# Editing a minibinder against a SUKH-4 immunity protein

Target, a SUKH-4 immunity protein from Micromonosporaceae: MSSLTKLDGWESLSPELREQLATVDLPESLRLDEYDIFLLGPDLILRNDMLRFGYATAGLSGEFCLDLDTGAVLIIDENPPPTFVNSSLELFARSLHLVAGLAPAIVGGDPDRWEDAKAEMRQVIEEWDAPAMIEDNYWEFISWEIAAGNYADQSDL

Starting binder: MTKREEDIADELRHLAKKGDIASFAARKYGESTDPEVREEYLRRLLNALISIIKGTIRFMQRYGLQ

Computed backbone of the complex, before any changes:
């Protein structure tokens, strides 16, 4: 059961779109230490051919949108152009789950583990969805944030 | 270009993107008189600057620049 079905705006989507999205397994969040990299909802908002389904306040801040014309997931803020995230919502969900599983390495204080997490997420996401790791696209950017220790415990700053 | 040189270029590109984020946030801060908008872009600016500092330290550690 997709977590999307619980968001305000679900019932306003066409039956075809609801069927398409009903099985996507998005987490409610991806939180790395205190950093909200992805938050589901709070509403589904359809504007033109863009369906906003979530947002981020860390990493790249902005709104996660599904482009209904291409099937791609983008992150959008006031600073155009939108940034490519994944080729599909299913691939975005997989990528979120992968990175969530790497969180102990990402949020800890060991730089060697940061490098290992970057290498693993890059290898796996690139194999699933090569465009996601093109230069300056979302997951490629996040992978460098991980390697730099940007999501590790920052109580000393 | 060697693999090392390509890795260096990629990491510097990442740092430059953080610089772009900081520059945009600073501009939006200066353009706004709304306290809530100013607070948000100040947060984004400071986060980008801290991220640049951390990324620079890691860059120097990784490539042994002396």
């Amino acid at each position: 059961m997709s977590s999307l079905t619980k968001l305000d705006g679900w019932e306003s989507l066409s039956p075809e779109l609801r069927e398409q999205l009903a099985t996507v397994d998005l987490p409610e969040s991806l939180r790395l230490d205190e950093y909200d990299i992805f938050l589901l909802g709070p509403d589904l908002i359809l504007r033109n051919d863009m369906l906003r389904f979530g947002y981020a306040t860390a990493g790249l801040s902005g709104e996660f949108c599904l482009d209904l014309d291409t099937g791609a997931v983008l992150i959008i803020d006031e600073n155009p152009p939108p940034t490519f995230v994944n080729s599909s919502l299913e691939l975005f969900a997989r990528s979120l789950h992968l990175v969530a599983g790497l969180a102990p390495a990402i949020v800890g204080g060991d730089p060697d583990r940061w490098e290992d997490a970057k290498a693993e997420m890059r290898q796996v996401i690139e194999e699933w969805d090569a465009p996601a790791m093109i230069e300056d696209n979302y997951w490629e950017f996040i992978s460098w944030e991980i390697a730099a220790g940007n999501y590790a415990d920052q109580s000393d700053l | 270009m060697t693999k090392r040189e390509e890795d260096i270029a990629d990491e510097l590109r990442h740092l430059a993107k953080k610089g772009d984020i900081a520059s945009f946030a600073a501009r939006k801060y200066g353009e706004s008189t709304d306290p809530e908008v100013r607070e948000e872009y100040l947060r984004r600016l400071l986060n980008a600057l801290i991220s640049i500092i951390k990324g620079t330290i890691r860059f120097m550690q990784r490539y042994g620049l002396q």

The structures here are predicted, and every binding outcome is computed from them rather than measured.

Trial 1. The starting binder, as the current lead, receives D10H/H14R/K18Y/S51A. Its D10, H14 and K18, on helix 1, cover the target's F141/W144 patch, while H14, K18 and helix 2's S51 make polar bonds to target E145. Per the model, these edits probably impair recognition severely, and they are dropped. No reliable pose emerges, possibly because E145 loses these partners together.

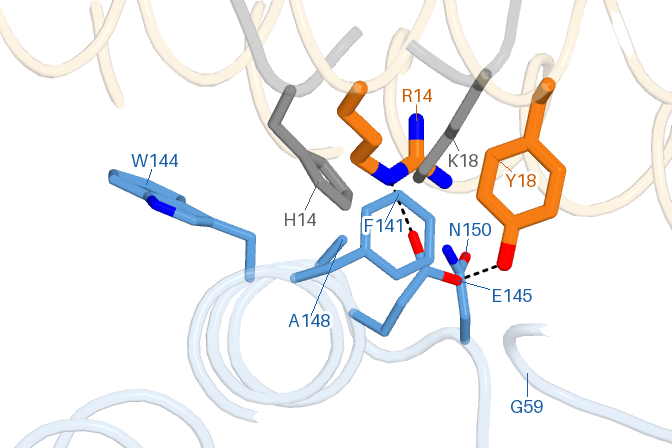
H14R and K18Y near target F141, W144 and E145, with old side chains gray, new ones orange and target residues blue. Only one of the repeated predictions is pictured each time, with dashes for its possible hydrogen bonds; the description keeps to bonds found in a majority of the models.

Trial 2. E11D/K17S/K28R/R43F changes binder residues that respectively touch target W144, rest on D136 and F141, pair with E78, and hydrogen-bond to the T57 backbone. As far as predicted binding goes, the set is highly detrimental and is discarded. The binder cannot be placed with confidence, so the cause is unresolved.

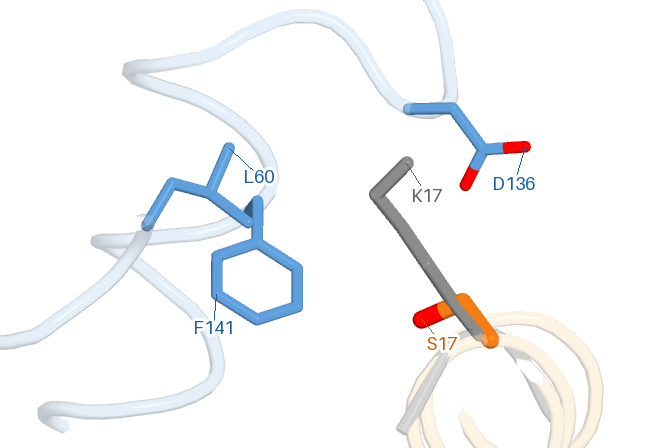
K17S, overlaid on the earlier pose, beside target L60, D136 and F141.

Trial 3. The edits are E11G/H14M/R44N/R62N. Binder E11 and H14 lie against target W144, with H14 also contacting F141 and E145. On helix 2, R44 grazes target S61 and D77, and R62 pairs with target E115. The variant is predicted to bind far less favorably than the current lead, which stays. Its pose is uncertain. Methionine cannot reproduce histidine's hydrogen bond and glycine may loosen the helix, but neither effect is isolated.

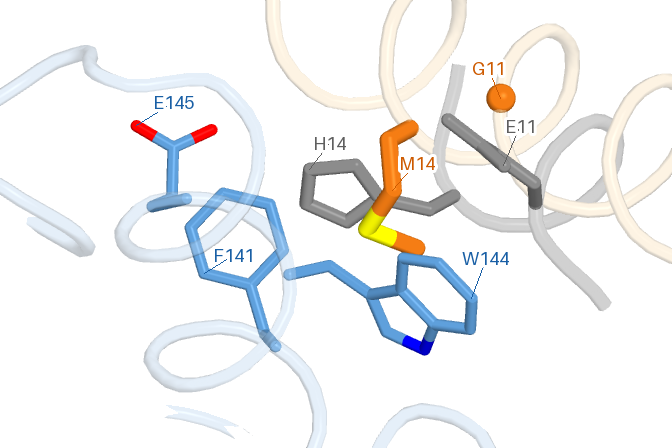
H14M and E11G with target F141, W144 and E145.

Trial 4. The edits are D10N/E11Y/Y41R/R43N. Binder D10 and E11 touch target W144, with D10 near the similarly charged target E135. On helix 2, Y41 hydrogen-bonds to target E78, and R43 to the target's T57 backbone. Per the model, the set probably enhances recognition, and it becomes the current lead. Y11 spans target W144 and A148, N10 still touches W144, R41 forms a salt bridge with E78, and N43 has no lasting contact. Removing acids near an acidic surface, adding a ring and pairing charges may all contribute.

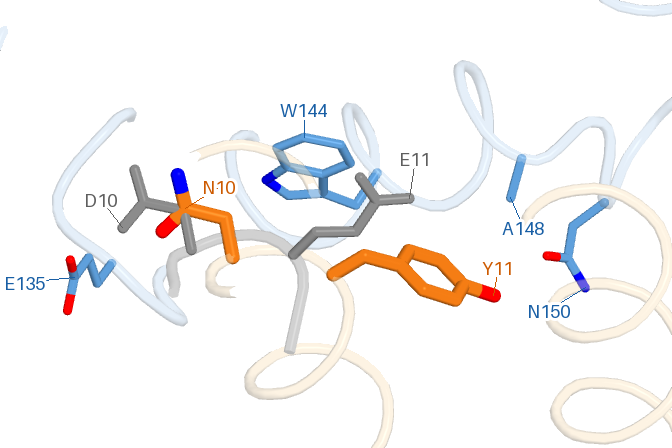
E11Y and D10N with target E135, W144 and A148.

Trial 5. R58V replaces a helix 2 arginine that lies on target W114 and G149, hydrogen-bonds to the G149 and Q154 backbones, and pairs with D156. For predicted binding, the edit is detrimental, and it is not kept. V58 touches only target A148. Valine probably lacks the reach and hydrogen-bond donors this loop favors, and new bonds from binder R62 do not make up the difference.

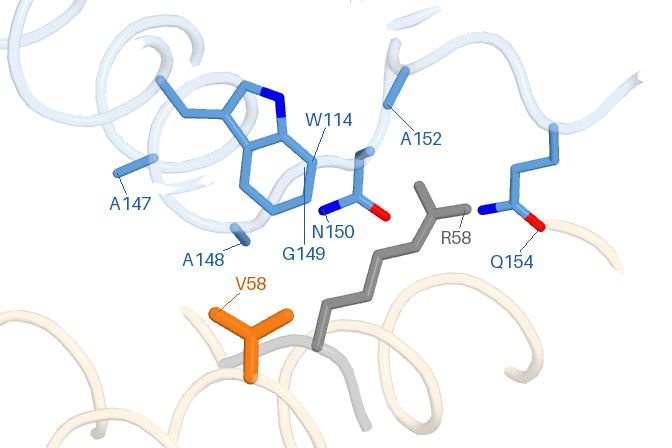
R58V among target W114, A148, G149 and Q154.

Trial 6. The edits are D7R/R13K/R41V/R58K. On helix 1, D7 touches target W144 near E115, and R13 bridges to target E135, D136 and E140. Binder R41 pairs with target E78, and R58 holds the target's G149 loop. The variant's modelled binding is much less favorable than the current lead's, and it is dropped. No dependable pose results. Lysine keeps arginine's charge but not its spread of hydrogen-bond donors, which may matter, as may removing the charge at position 41.

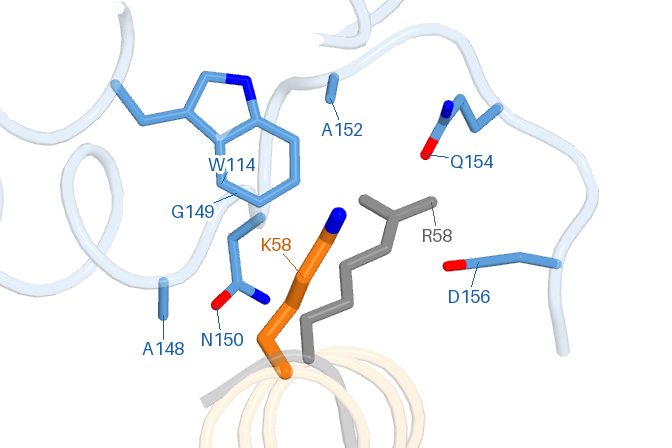
R58K, overlaid on the earlier pose, with target W114, G149, Q154 and D156.

Trial 7. The edits are K17Q/R41K/S51D/R58Y. Binder K17 rests on target L60, D136 and F141, while binder R41, S51 and R58 bond to target E78, N150 and the G149 loop, respectively. The model suggests sharply impaired recognition, so the current lead stays. Q17 loses L60, K41 retains the salt bridge, and Y58 meets target P111, W114 and E115. D51 sits close to target E145. That repulsion and the lost loop bonds are plausible causes.

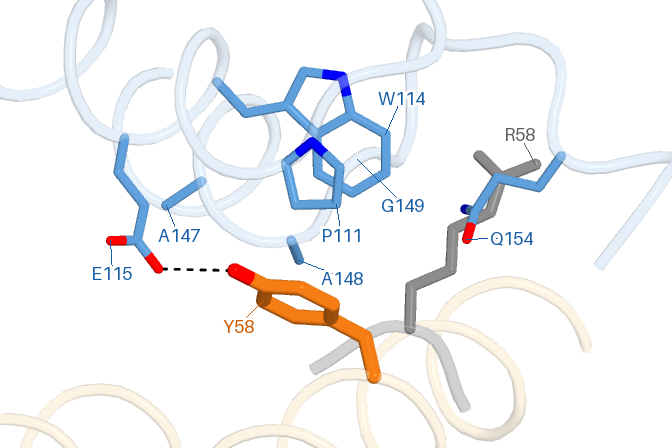
R58Y beside target P111, W114 and E115.

Trial 8. The edits are K18R/K28E/R44D/I57V. On helix 1, K18 contacts target F141 and E145, and K28 skims target E78. On helix 2, R44 bonds to target S61 and D77, and I57 touches target L157. As far as computed binding goes, the set is strongly detrimental and is discarded. R18 keeps its partners and adds the target's G59 backbone, while V57 loses contact. E28 and D44 now face target E78 and D77, making repulsion between acids a likely contributor.

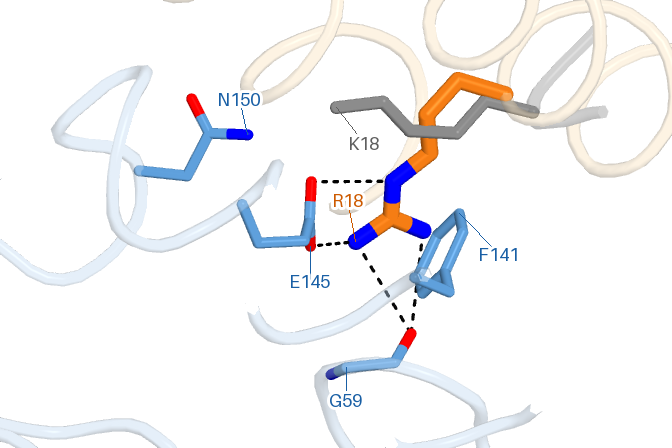
K18R with target G59, F141 and E145.

Trial 9. S51H/K54I/G55T/I57Y alters a stretch of helix 2. Binder S51 and K54 hydrogen-bond to target N150, and K54 also to target Y35. Binder G55 grazes target A148 and N150, and I57 touches target L157. The variant is predicted to bind less favorably than the current lead and is set aside. H51 leans on Y35, I54 on target Q154 and L157, and Y57 on L157, while T55 bonds to N150. These contacts apparently do not replace the original hydrogen bonds.

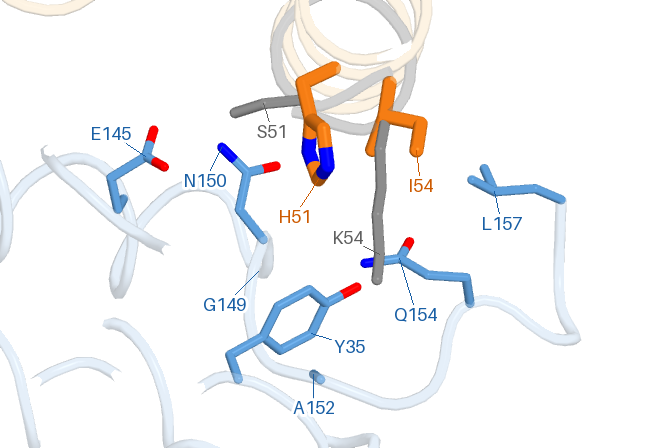
K54I and S51H with target Y35, N150, Q154 and L157.

Trial 10. S51D alone changes the binder serine that hydrogen-bonds to target N150. Per the model, it probably impairs recognition, so serine stays. D51 hardly reaches N150, and binder K54 loses its bond to target Y35, suggesting that a small neutral hydroxyl suits this site. The predicted loss is smaller than in trial 7, so the other edits there probably added harm.

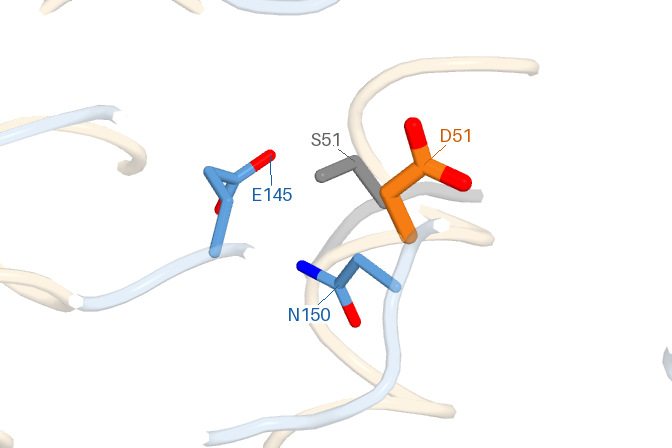
S51D near target E145 and N150.

Trial 11. Y11D replaces the helix 1 tyrosine lying across target W144 and A148. In terms of expected binding, the edit is detrimental, and tyrosine stays. D11 touches W144 but not A148. The ring probably covers this nonpolar patch better than a short acid, consistent with E11Y contributing in trial 4.

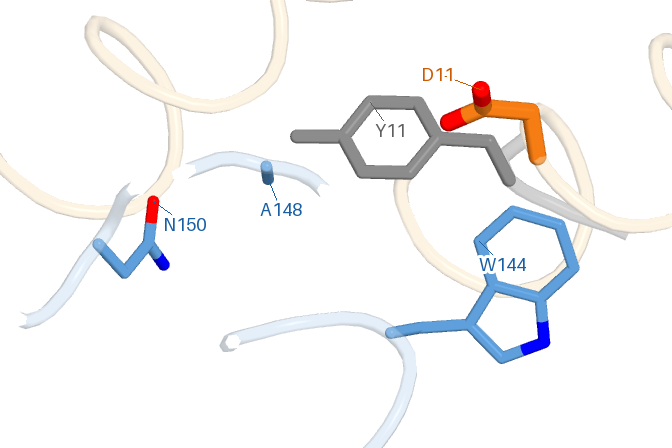
Y11D with target W144, A148 and N150.

Trial 12. F24L changes a helix 1 phenylalanine resting against target E78 and N79. In the modelled complex, the variant is expected to bind far less favorably than the current lead, and it is dropped. L24 retains only N79, and binder S51 and R58 lose backbone hydrogen bonds elsewhere. Since leucine is also hydrophobic, the broad, flat ring seems to matter, perhaps by seating the binder against this loop.

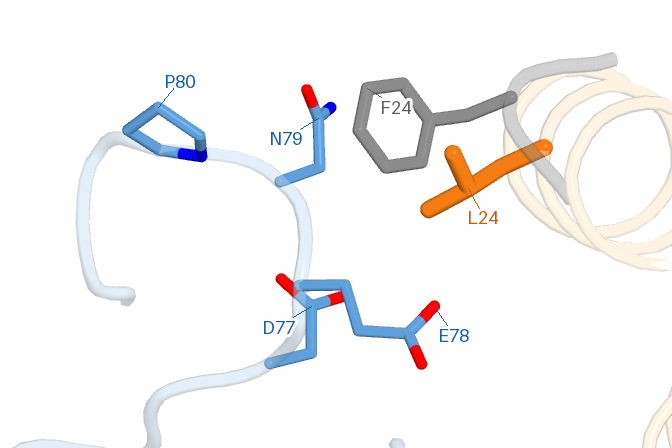
F24L beside target E78, N79 and P80.

Trial 13. K17V shortens the helix 1 side chain that touches target L60, D136 and F141. Per the model, it probably leaves recognition intact, and the current lead keeps lysine. V17 touches only F141, while binder K18 gains a hydrogen bond to target N150. Nonpolar contact with F141 may be enough here, without the charge.

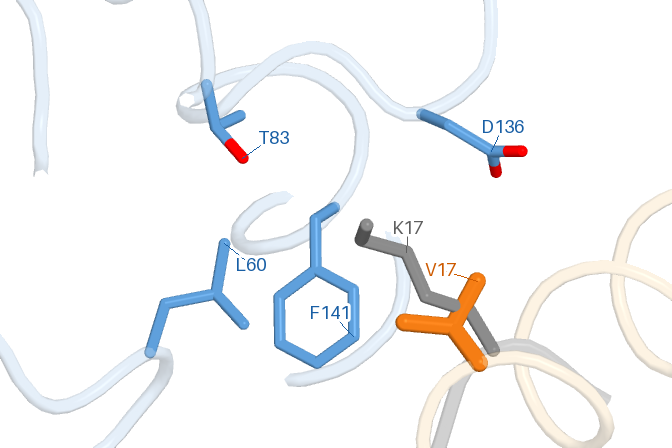
K17V with target L60, D136 and F141.

Trial 14. The edits are D7E/R13E/R41H/I57F. Binder D7 and I57 touch target W144 and L157, respectively. Binder R13 pairs with target E135, D136 and E140, and R41 with target E78. As far as predicted binding goes, the set is highly detrimental and is discarded. The model finds no trustworthy placement. Charge reversal beside the acidic cluster is a likely cause, though R13E is not tested alone.

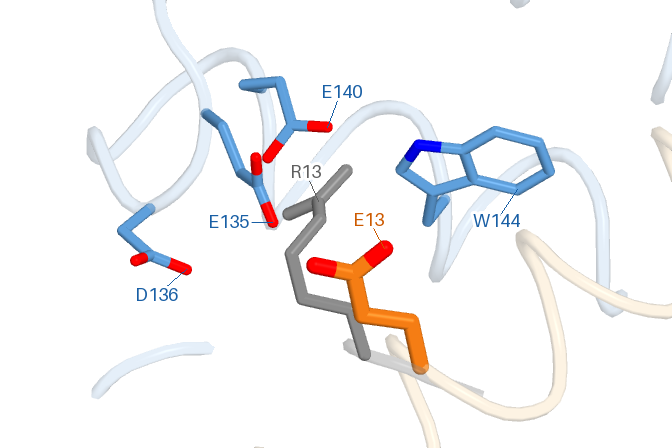
R13E facing target E135, D136 and E140.

Trial 15. The edits are N10D/R13A/R58A/Y63M. Binder N10 touches target W144, R13 engages the target's acidic cluster, and R58 its G149 loop. Binder Y63, late in helix 2, brushes target E115. The variant's computed binding is less favorable than that of the current lead, which stays. D10 still touches W144, A13 and M63 make no stable contact, and A58 touches target W114 and G149 without hydrogen bonds. Losing the arginines probably hurts, perhaps cushioned by new salt bridges from binder K17 to target E135 and D136.

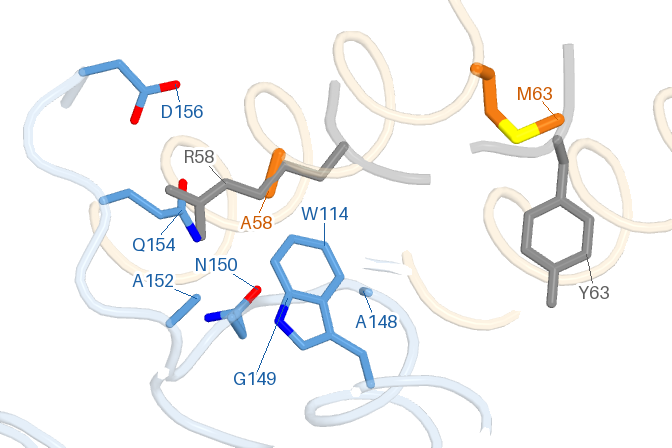
R58A and Y63M, with target W114, G149, Q154 and D156.

Trial 16. The edits are Y11I/F24H/N47Q/F59D. Binder Y11 covers target W144 and A148, and F24 covers target E78 and N79. On helix 2, N47 grazes target T57, and F59 grazes W144 and A148. According to the model, recognition is probably greatly impaired, and the set is dropped. I11 loses A148, H24 loses E78, Q47 meets target Y35, and D59 only skims A148. The change at position 24 echoes F24L, hinting that a smaller, polar ring is also insufficient, though the other edits may share responsibility.

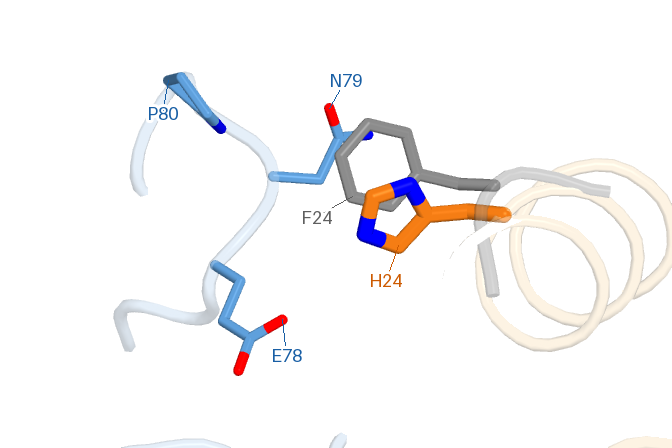
F24H with target E78, N79 and P80.

Trial 17. Y63M alone replaces the helix 2 tyrosine that lightly touches target E115. As far as predicted binding goes, the edit is beneficial, and the variant becomes the current lead. M63 has no persistent target contact, so its own contacts do not explain the gain. Elsewhere, binder I21 meets target F141, R58 settles against target Q154, and R44 switches from target D77 to E78. The effect may be indirect, and was evidently outweighed in trial 15.

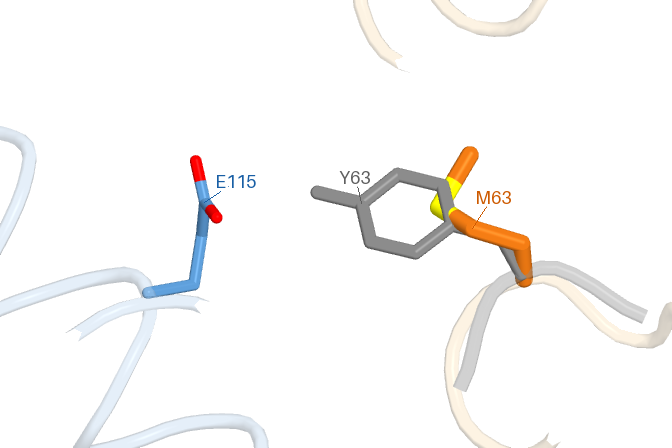
Y63M with target E115.

Trial 18. The edits are D7G/N10Y/F59L/R62H. Binder D7, N10 and F59 all touch target W144, while R62 lies on target P111, pairs with E115 and bonds to the A147 backbone. The variant is predicted to bind far less favorably than the current lead and is discarded. No convincing pose remains. Disturbed packing around W144 and the loss of R62's bonds are both possible causes.

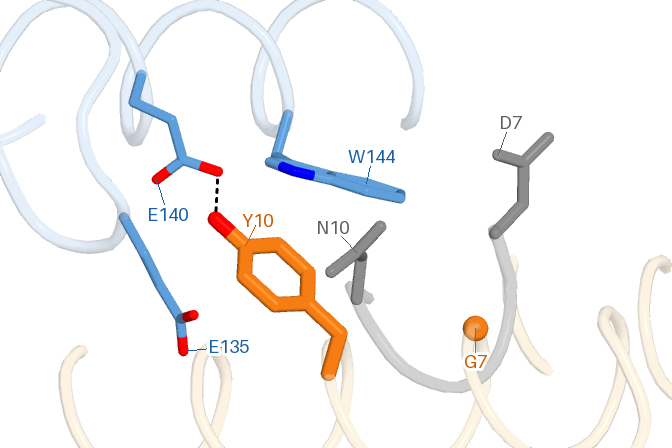
N10Y and D7G near target E135, E140 and W144.

The best design overall comes from trial 17. It carries D10N/E11Y/Y41R/R43N/Y63M, has a confidently modelled interface, and is predicted to bind better than the start.

Final binder: MTKREEDIANYLRHLAKKGDIASFAARKYGESTDPEVREERLNRLLNALISIIKGTIRFMQRMGLQ

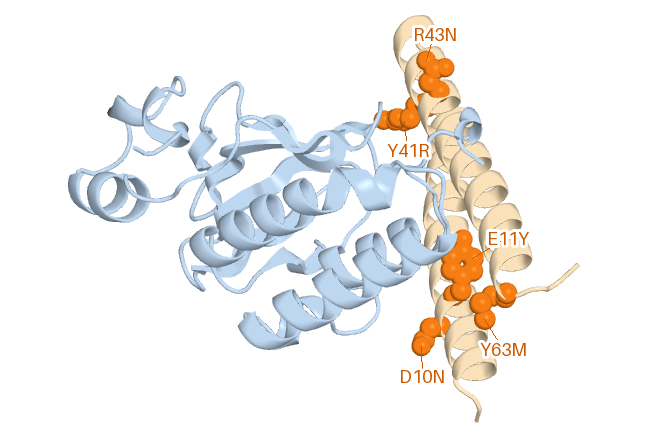
The final complex, with the target pale blue, the binder pale orange and side chains that differ from the start as orange spheres.

## What this target wants from a binder

The predictions favor positive side chains facing the target's acids, arranged around close packing on its F141 and W144. On binder helix 1, that means arginine at 13 for target E135, D136 and E140, and histidine at 14 and lysine at 18 for target F141 and E145. Neutral asparagine at 10 and tyrosine at 11 suit target W144. Phenylalanine at 24, against target E78 and N79, shows the strongest preference among the single edits, whereas position 17 tolerates valine.

On binder helix 2, the predictions favor arginines at 41 and 44 near target E78, serine at 51 and lysine at 54 for target N150 and Y35, arginine at 58 for the backbone of the target's G149 loop, and arginine at 62 for target E115. Methionine is preferred to tyrosine at 63, for unclear reasons. Single edits support the preferences at 11, 24, 51, 58 and 63, while the rest are inferred from contacts and combined edits.

The predictions disfavor acids at binder positions 11 and 51, and probably at 13, 28 and 44. They also argue against shrinking F24 or trading the hydrogen bonds of S51, K54 and R58 for packing alone.